The target was a PadR family transcriptional regulator from a Micrarchaeota archaeon, with this sequence: MKEILKLKGGKEHLEKMAKKARTGFETFVLWLFSKRDMHGYELIRILSEEDGFDRAITAAMIYPLLNDMGRRGLLKHKTIPTGKRVKKVYSITPKGIKNLDEAKKRFRQNNLMGNFLREMLK

The starting design was a 64-residue minibinder: MKEIMDKALDLVDDGNYEGAAEILDEEEKKLPSMSPEEQAKLYTMMYSVLYKAKKQIEEEEKNS

Predicted starting complex, target first:
């Protein structure tokens, strides 16, 4: 109760921002998987190689997101035994491609300067 | 973007969630001028920082 009252404006704002940020991040993740299949650890490695992101990019953040995207039909996975471990290889699905294409349309429609820079995404 | 991300993460560590949100808001305002690569990095940063903040707030609420 005290924490909610103390953080009322900040918490509500953070939650709204988090929903928007998740949507944008999911679009980026779908775009990566449109380029190739990969293990979850490979995604973590790619994201962590950006300068300064090693502090924030964790398995605890990434795997629940990937699993939720799988439950929503945007990704699929195969489970591959590797010694005593089991690794999942994720792939984009037709539904994931459709969602990615729809997100690209909204981006291009809502950012006129982005049209000029669109060629950078090739 | 490292300096901005580190500052936001430090504010979350200190429990200053409004300060962290203000930093992320200022960066989000720059979206229309960002390249697609810059936007992807921004959303990655925002999601990471906000995820950490959410988990920390949830822990604080359990201890309240």
């Amino acid at each position: 109760m005290k924490e909610i009252l103390k953080l009322k404006g900040g918490k509500e704002h953070l939650e709204k921002m988090a929903k928007k940020a998740r949507t944008g991040f999911e679009t980026f993740v779908l775009w990566l998987f449109s380029k190739r299949d990969m293990h979850g650890y490979e995604l973590i490695r790619i994201l962590s190689e950006e300068d300064g992101f090693d502090r924030a990019i964790t398995a605890a953040m990434i795997y629940p997101l990937l699993n939720d995207m799988g439950r929503r039909g945007l990704l699929k996975h195969k489970t591959i035994p590797t010694g005593k471990r089991v690794k999942k290889v994720y792939s984009i699905t037709p539904k994931g491609i459709k969602n990615l294409d729809e997100a690209k349309k909204r981006f291009r429609q809502n950012n006129l300067m982005g049209n000029f820079l669109r060629e950078m995404l090739k | 973007m490292k300096e901005i991300m580190d500052k936001a993460l430090d504010l979350v560590d200190d429990g200053n969630y409004e300060g962290a949100a203000e930093i992320l808001d200022e960066e989000e305002k720059k979206l229309p001028s960002m390249s697609p690569e810059e936007q992807a990095k921004l959303y990655t940063m925002m999601y990471s920082v906000l995820y950490k903040a959410k988990k920390q707030i949830e822990e604080e609420e359990k201890n309240s």

The site was largely helical. Target residues L14, M17, A21, F25, F53, A56 and M61 formed a hydrophobic surface, with K11, H13, K20 and R55 offering polar partners. The binder's first helix lay near target F53 and R55, its second met target H13 through K20, and its third ran along the hydrophobic surface.

All structures and effects on binding here were computed by a prediction model, not measured. Each step changed the binder and was compared with the current lead, initially the starting design.

## Step 1: positions 25 and 51

In the model, changing D to E at position 25 and Y to F at position 51 appeared to leave the binder no better or worse at binding. D25 had hydrogen-bonded to target H13, whereas E25 only grazed target H13 and M17. F51 stayed against target A60 and M61 but lacked the hydroxyl that had bonded to the A60 backbone. Neither hydrogen bond seemed essential here, and the lead was unchanged.

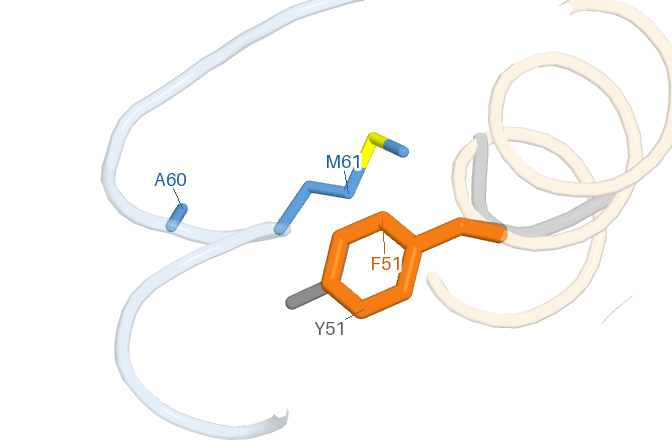
Y to F at binder position 51 beside target A60 and M61, with the old side chain gray, the new one orange and target residues blue. Here and below, any dashes link polar atoms that lie close in one sampled model; the description keeps to bonds found in a majority of the models.

## Step 2: positions 10 and 48

Modeling suggested that, on changing D to W at position 10 and S to A at position 48, the binder roughly retained its affinity. W10 gave up a salt bridge to target R55 and found no stable partner, while A48 touched target A56 and M61 as serine had. New contacts with target L112 and E119 may have offset the loss. Neither change was kept.

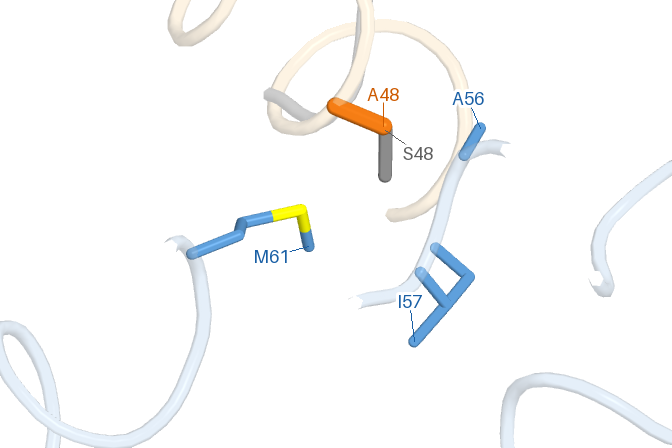
S to A at binder position 48, with target A56, I57 and M61.

## Step 3: positions 6 and 9

With D to A at position 6 and L to Q at position 9, predicted affinity fell. D6 had paired with target R55, and L9 had rested against target R55 and A56. Neither replacement held a contact, the binder moved, and its D10 and D13 also lost R55. Removing an acid and a hydrophobic side chain together probably loosened the first helix, and both changes were dropped.

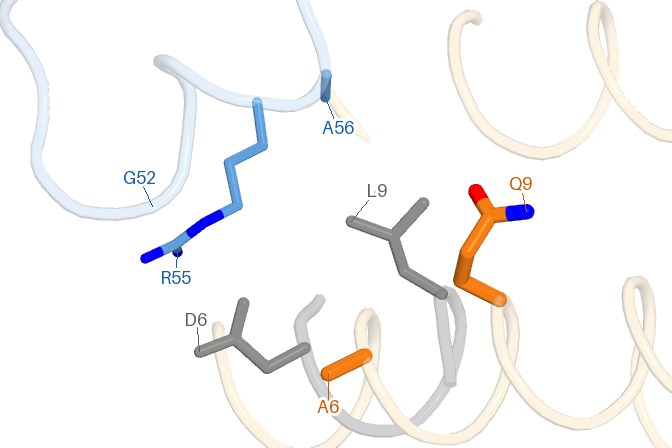
D to A at binder position 6 and L to Q at position 9, with target G52, R55 and A56.

## Step 4: positions 24 and 61

Changing L to Q at position 24 and E to Q at position 61 appeared to make the modeled binding worse. Q24 still touched target M17, but neutral Q61 could only brush target K11, where glutamate had made a salt bridge. The lost charge was a plausible cause, though a more polar position 24 could have contributed. The lead stood.

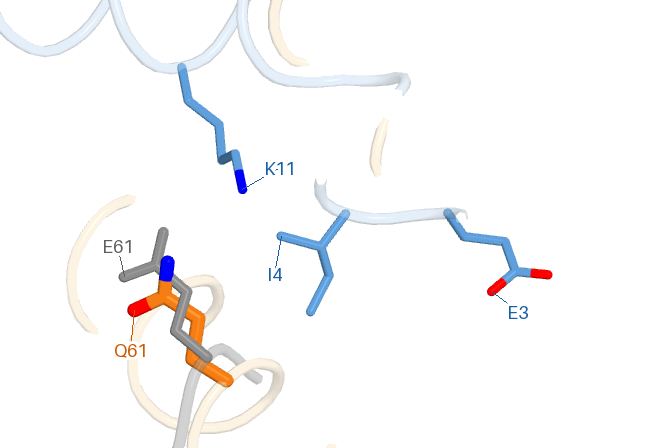
E to Q at binder position 61, with target E3, I4 and K11.

## Step 5: positions 18 and 25

Modeling suggested that the binder gained affinity with E to L at position 18 and D to E at position 25. E18 had hardly reached target G10, whereas L18 settled against target G10 and L14, a nonpolar patch plausibly better suited to leucine. E25 kept the hydrogen bond to target H13 and the contact with M17. The binder also repositioned, so neither change could take sole credit. This design became the current lead.

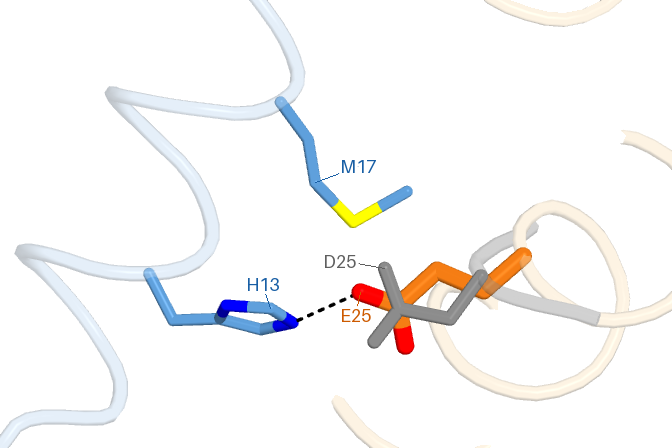
D to E at binder position 25, with target H13 and M17.

## Step 6: position 9

With L to G at position 9, predicted affinity fell sharply. Leucine had leaned on target R55 and A56, but glycine scarcely met R55. The binder shifted, and its M1 and M5 left target F53. Glycine has no side chain to bury and favors helices poorly, either of which could have unsettled this region. It was discarded.

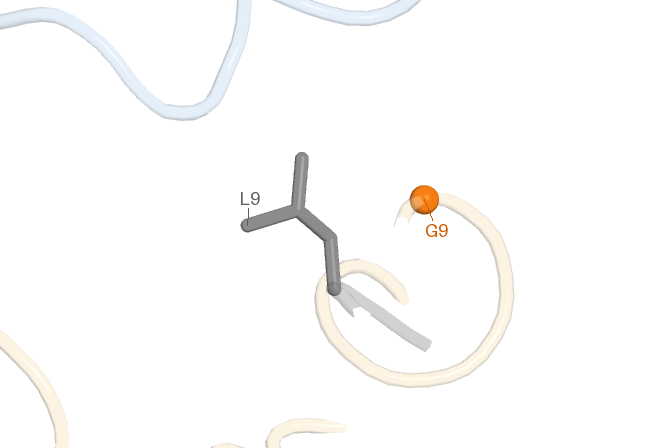
L to G at binder position 9, with the old binder overlaid on the new pose.

## Step 7: positions 10 and 14

In the model, D to L at position 10 and D to N at position 14 left the binder worse at binding. L10 could not replace the salt bridge to target R55, and position 14 had no lasting target contact before or after. Less negative charge near the arginine may have mattered, but that bridge had been lost without a net cost in step 2, so the explanation was incomplete. The lead was retained.

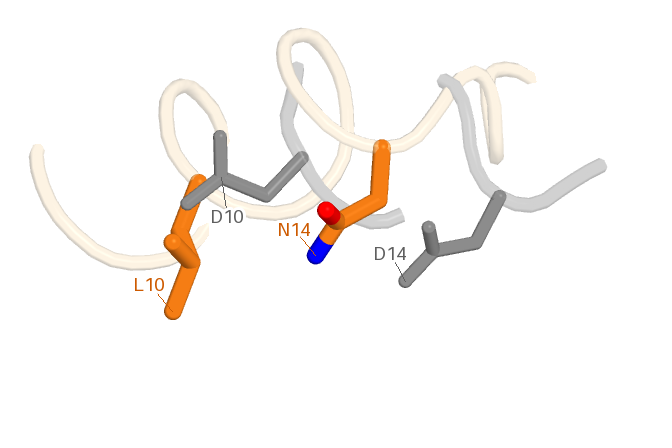
D to L at binder position 10 and D to N at position 14, with the old binder overlaid on the new pose.

## Step 8: position 46

Modeling suggested that changing M to Q at position 46 cost the binder affinity. Methionine had nestled against target A21, which glutamine only skimmed. The two are similar in length, so the polar amide was probably a poor match for alanine's methyl group. M46 stayed.

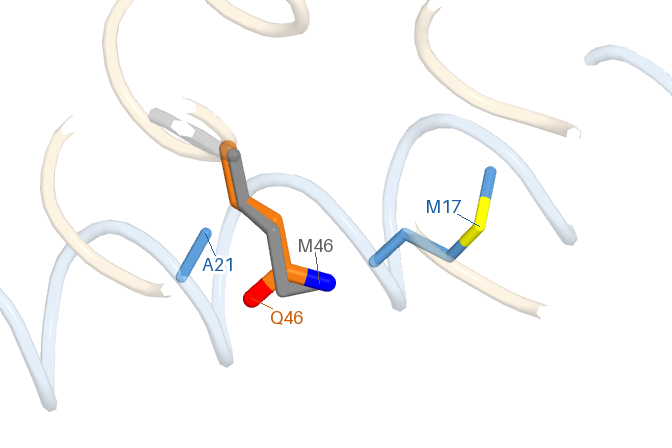
M to Q at binder position 46, with target M17 and A21.

## Step 9: positions 5 and 9

With M to F at position 5 and L to S at position 9, computed affinity dropped. F5 preserved methionine's contact with target F53, but small, polar S9 lost hold of target R55 and A56. Given step 6, the missing leucine was the likelier cause. Neither change went forward.

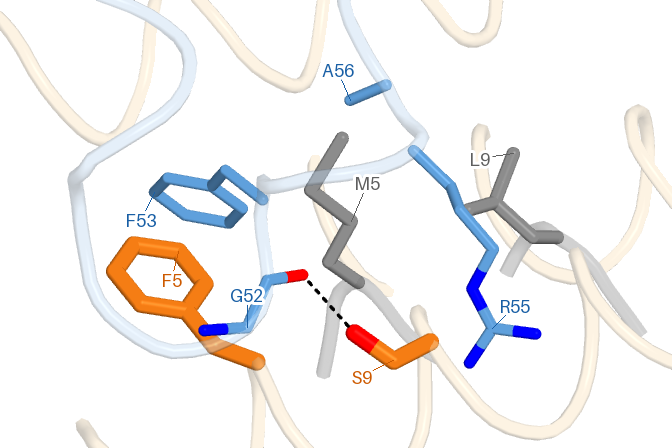
M to F at binder position 5 and L to S at position 9, with target G52, F53, R55 and A56.

## Step 10: position 61

Changing E to R at position 61 appeared to weaken binding in the model. The salt bridge to target K11 gave way to two positive charges close together. Alongside step 4, this suggested that the lysine was best met by an acid. E61 remained.

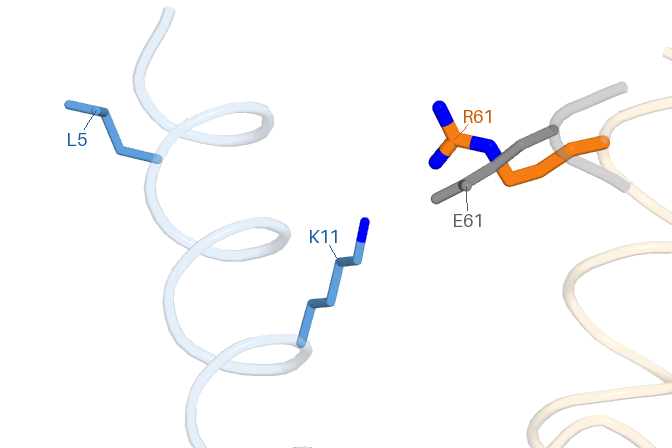
E to R at binder position 61, with target L5 and K11.

## Step 11: position 25

Modeling indicated that the binder lost affinity on changing E to Q at position 25. Glutamine still lay against target M17 but no longer hydrogen-bonded to target H13. A carboxylate may suit that histidine better than an amide, although contacts elsewhere also rearranged and step 1 had tolerated losing the bond. The lead kept E25.

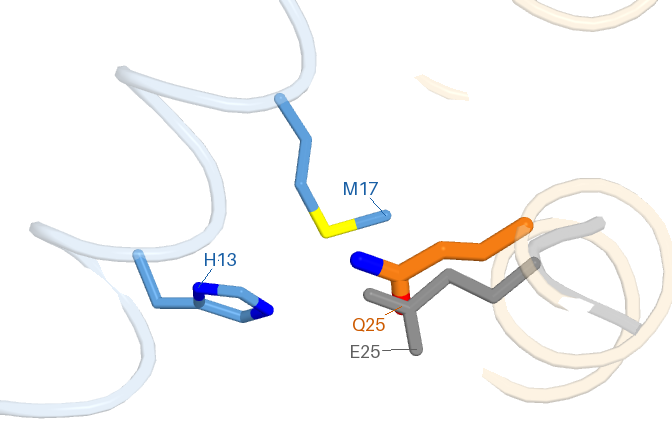
E to Q at binder position 25, with target H13 and M17.

## Step 12: positions 40 and 58

With A to G at position 40 and E to K at position 58, predicted affinity rose. G40 made less contact with target F28 than alanine had, and position 58 had no consistent target partner in either form. The contacts did not explain the gain. Both changes entered the current lead.

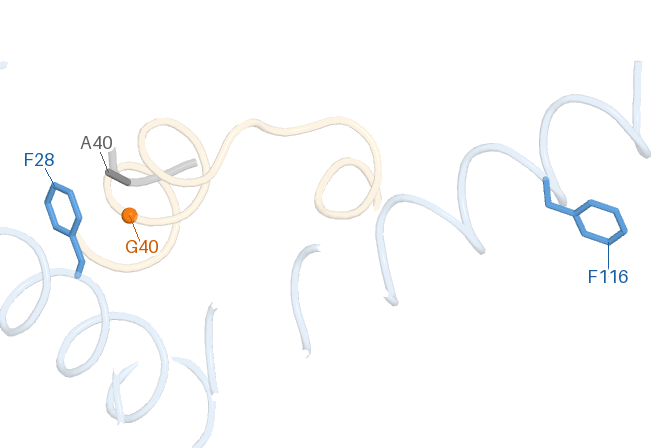
A to G at binder position 40, with target F28 and F116.

## Step 13: positions 48 and 61

In the model, S to V at position 48 and E to P at position 61 made the binder worse at binding. V48 still met target A56 and M61, but P61 lost the salt bridge to target K11, and binder L9 and D10 came away from target R55. Branched valine may have crowded its neighbors, or proline may have disturbed the helix end. Both were set aside.

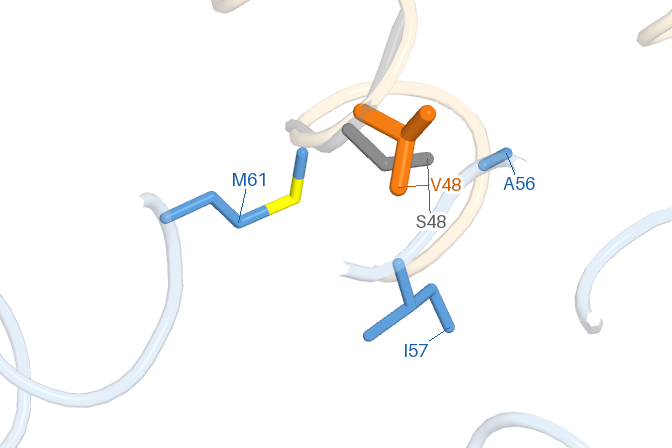
S to V at binder position 48, with target A56, I57 and M61.

## Step 14: position 54

Modeling suggested that, on changing K to L at position 54, the binder gained affinity. Lysine had made no persistent target contact, whereas leucine tucked against target L14 and E15. Binder I57 also reached target K11, and binder K52 no longer sat near the like charge of target R55. Leucine probably extended the third helix's hydrophobic face, and this design became the current lead.

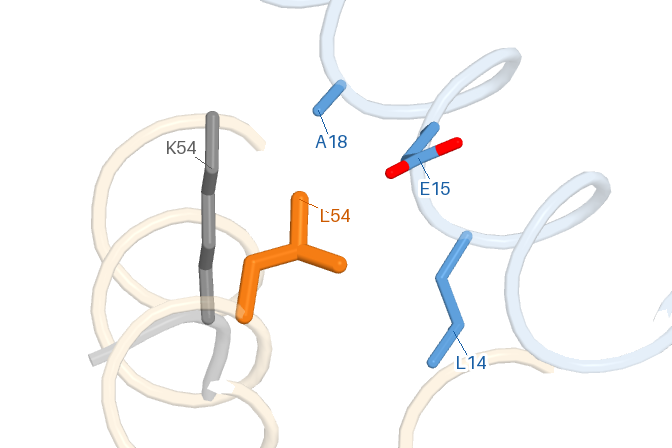
K to L at binder position 54, with target L14, E15 and A18.

## Step 15: positions 22 and 48

With E to R at position 22 and S to A at position 48, predicted affinity stayed about where it was. Position 22 engaged no target residue steadily either way, and A48 again matched serine's contacts with target A56 and M61. The serine hydroxyl seemed dispensable, but the lead was not replaced.

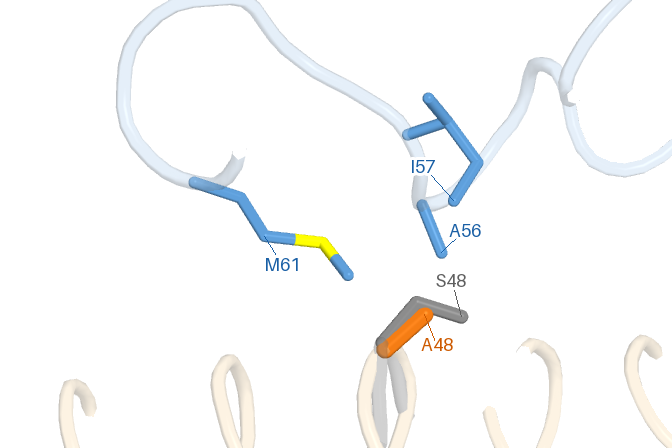
S to A at binder position 48, with target A56, I57 and M61.

## Step 16: position 9

Changing L to P at position 9 appeared to leave the modeled binding far worse. The contacts with target R55 and A56 vanished, as did binder D6's salt bridge to R55. Proline lacks the backbone hydrogen a helix needs, so it probably distorted the first helix as well as removing leucine's bulk. L9 stayed.

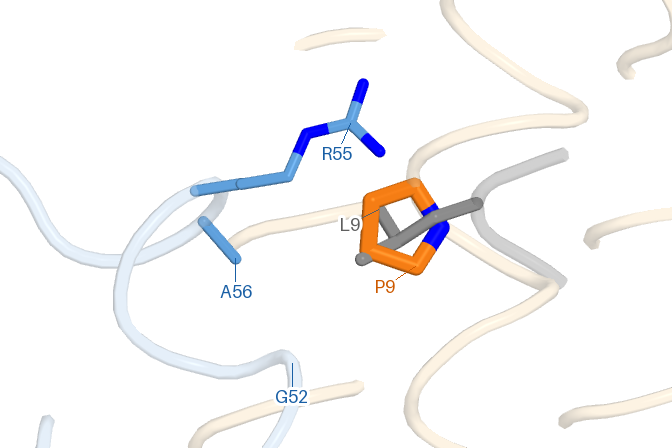
L to P at binder position 9, with target G52, R55 and A56.

## Step 17: positions 33 and 43

Modeling suggested that the binder's affinity held roughly steady with S to F at position 33 and Y to F at position 43. F33 reached target L112, where serine had lacked a partner, and F43 kept tyrosine's contacts with target A21, G24 and F25. The ring seemed sufficient at 43, and the added contact brought no evident benefit. Neither change was adopted.

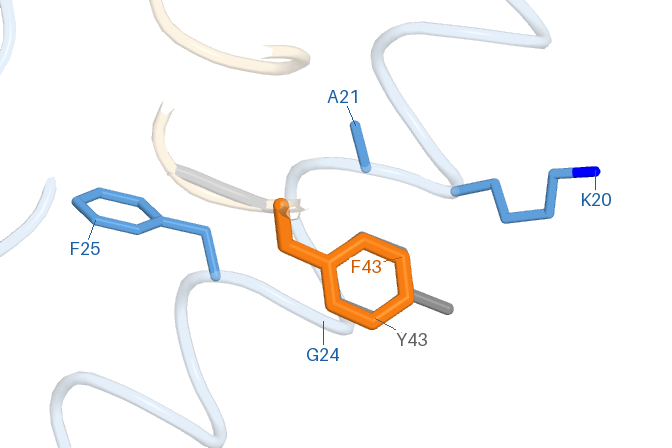
Y to F at binder position 43, with target K20, A21, G24 and F25.

## The resulting design

The best design came from step 14 and carried L18, E25, G40, L54 and K58. It was predicted to bind far better than the starting design, with a confidently modeled interface.

Its sequence was: MKEIMDKALDLVDDGNYLGAAEILEEEEKKLPSMSPEEQGKLYTMMYSVLYKALKQIKEEEKNS

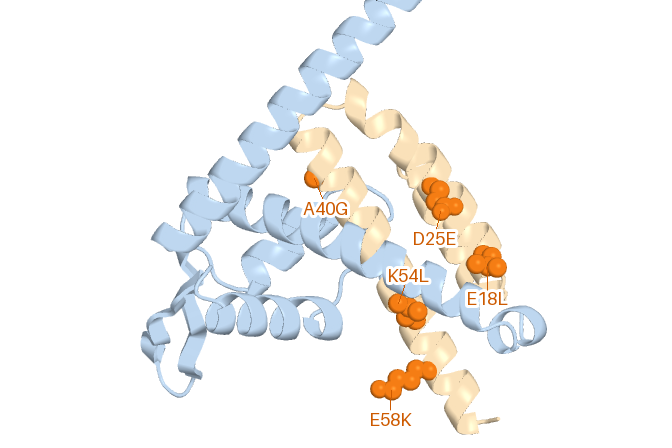
The final complex, with the target pale blue, the binder pale orange and side chains differing from the start as orange spheres.

## What this target wants from a binder

The predictions favored a broad hydrophobic face on the binder's third helix. Y43, Y47, L50 and Y51 covered the target from M17 to F25 and around M61, with methionine preferred to glutamine at 46. L54 beside target L14 was the only gain traced to a single change. Phenylalanine appeared acceptable at 43 and 51, as did serine or alanine at 48. L18 and G40 arrived in favorable pairs, but their individual worth was unresolved.

On the binder's first helix, the predictions favored L9 against target R55 and A56, with M1 and M5 on target F53. Around these contacts they favored acids: binder D6, D10 and D13 near target R55, an acid at 25 facing target H13, and E61 opposite target K11. The main things to avoid were replacing L9, especially with glycine or proline, putting a polar side chain at 46, neutralizing position 25, and removing or reversing the charge at 61.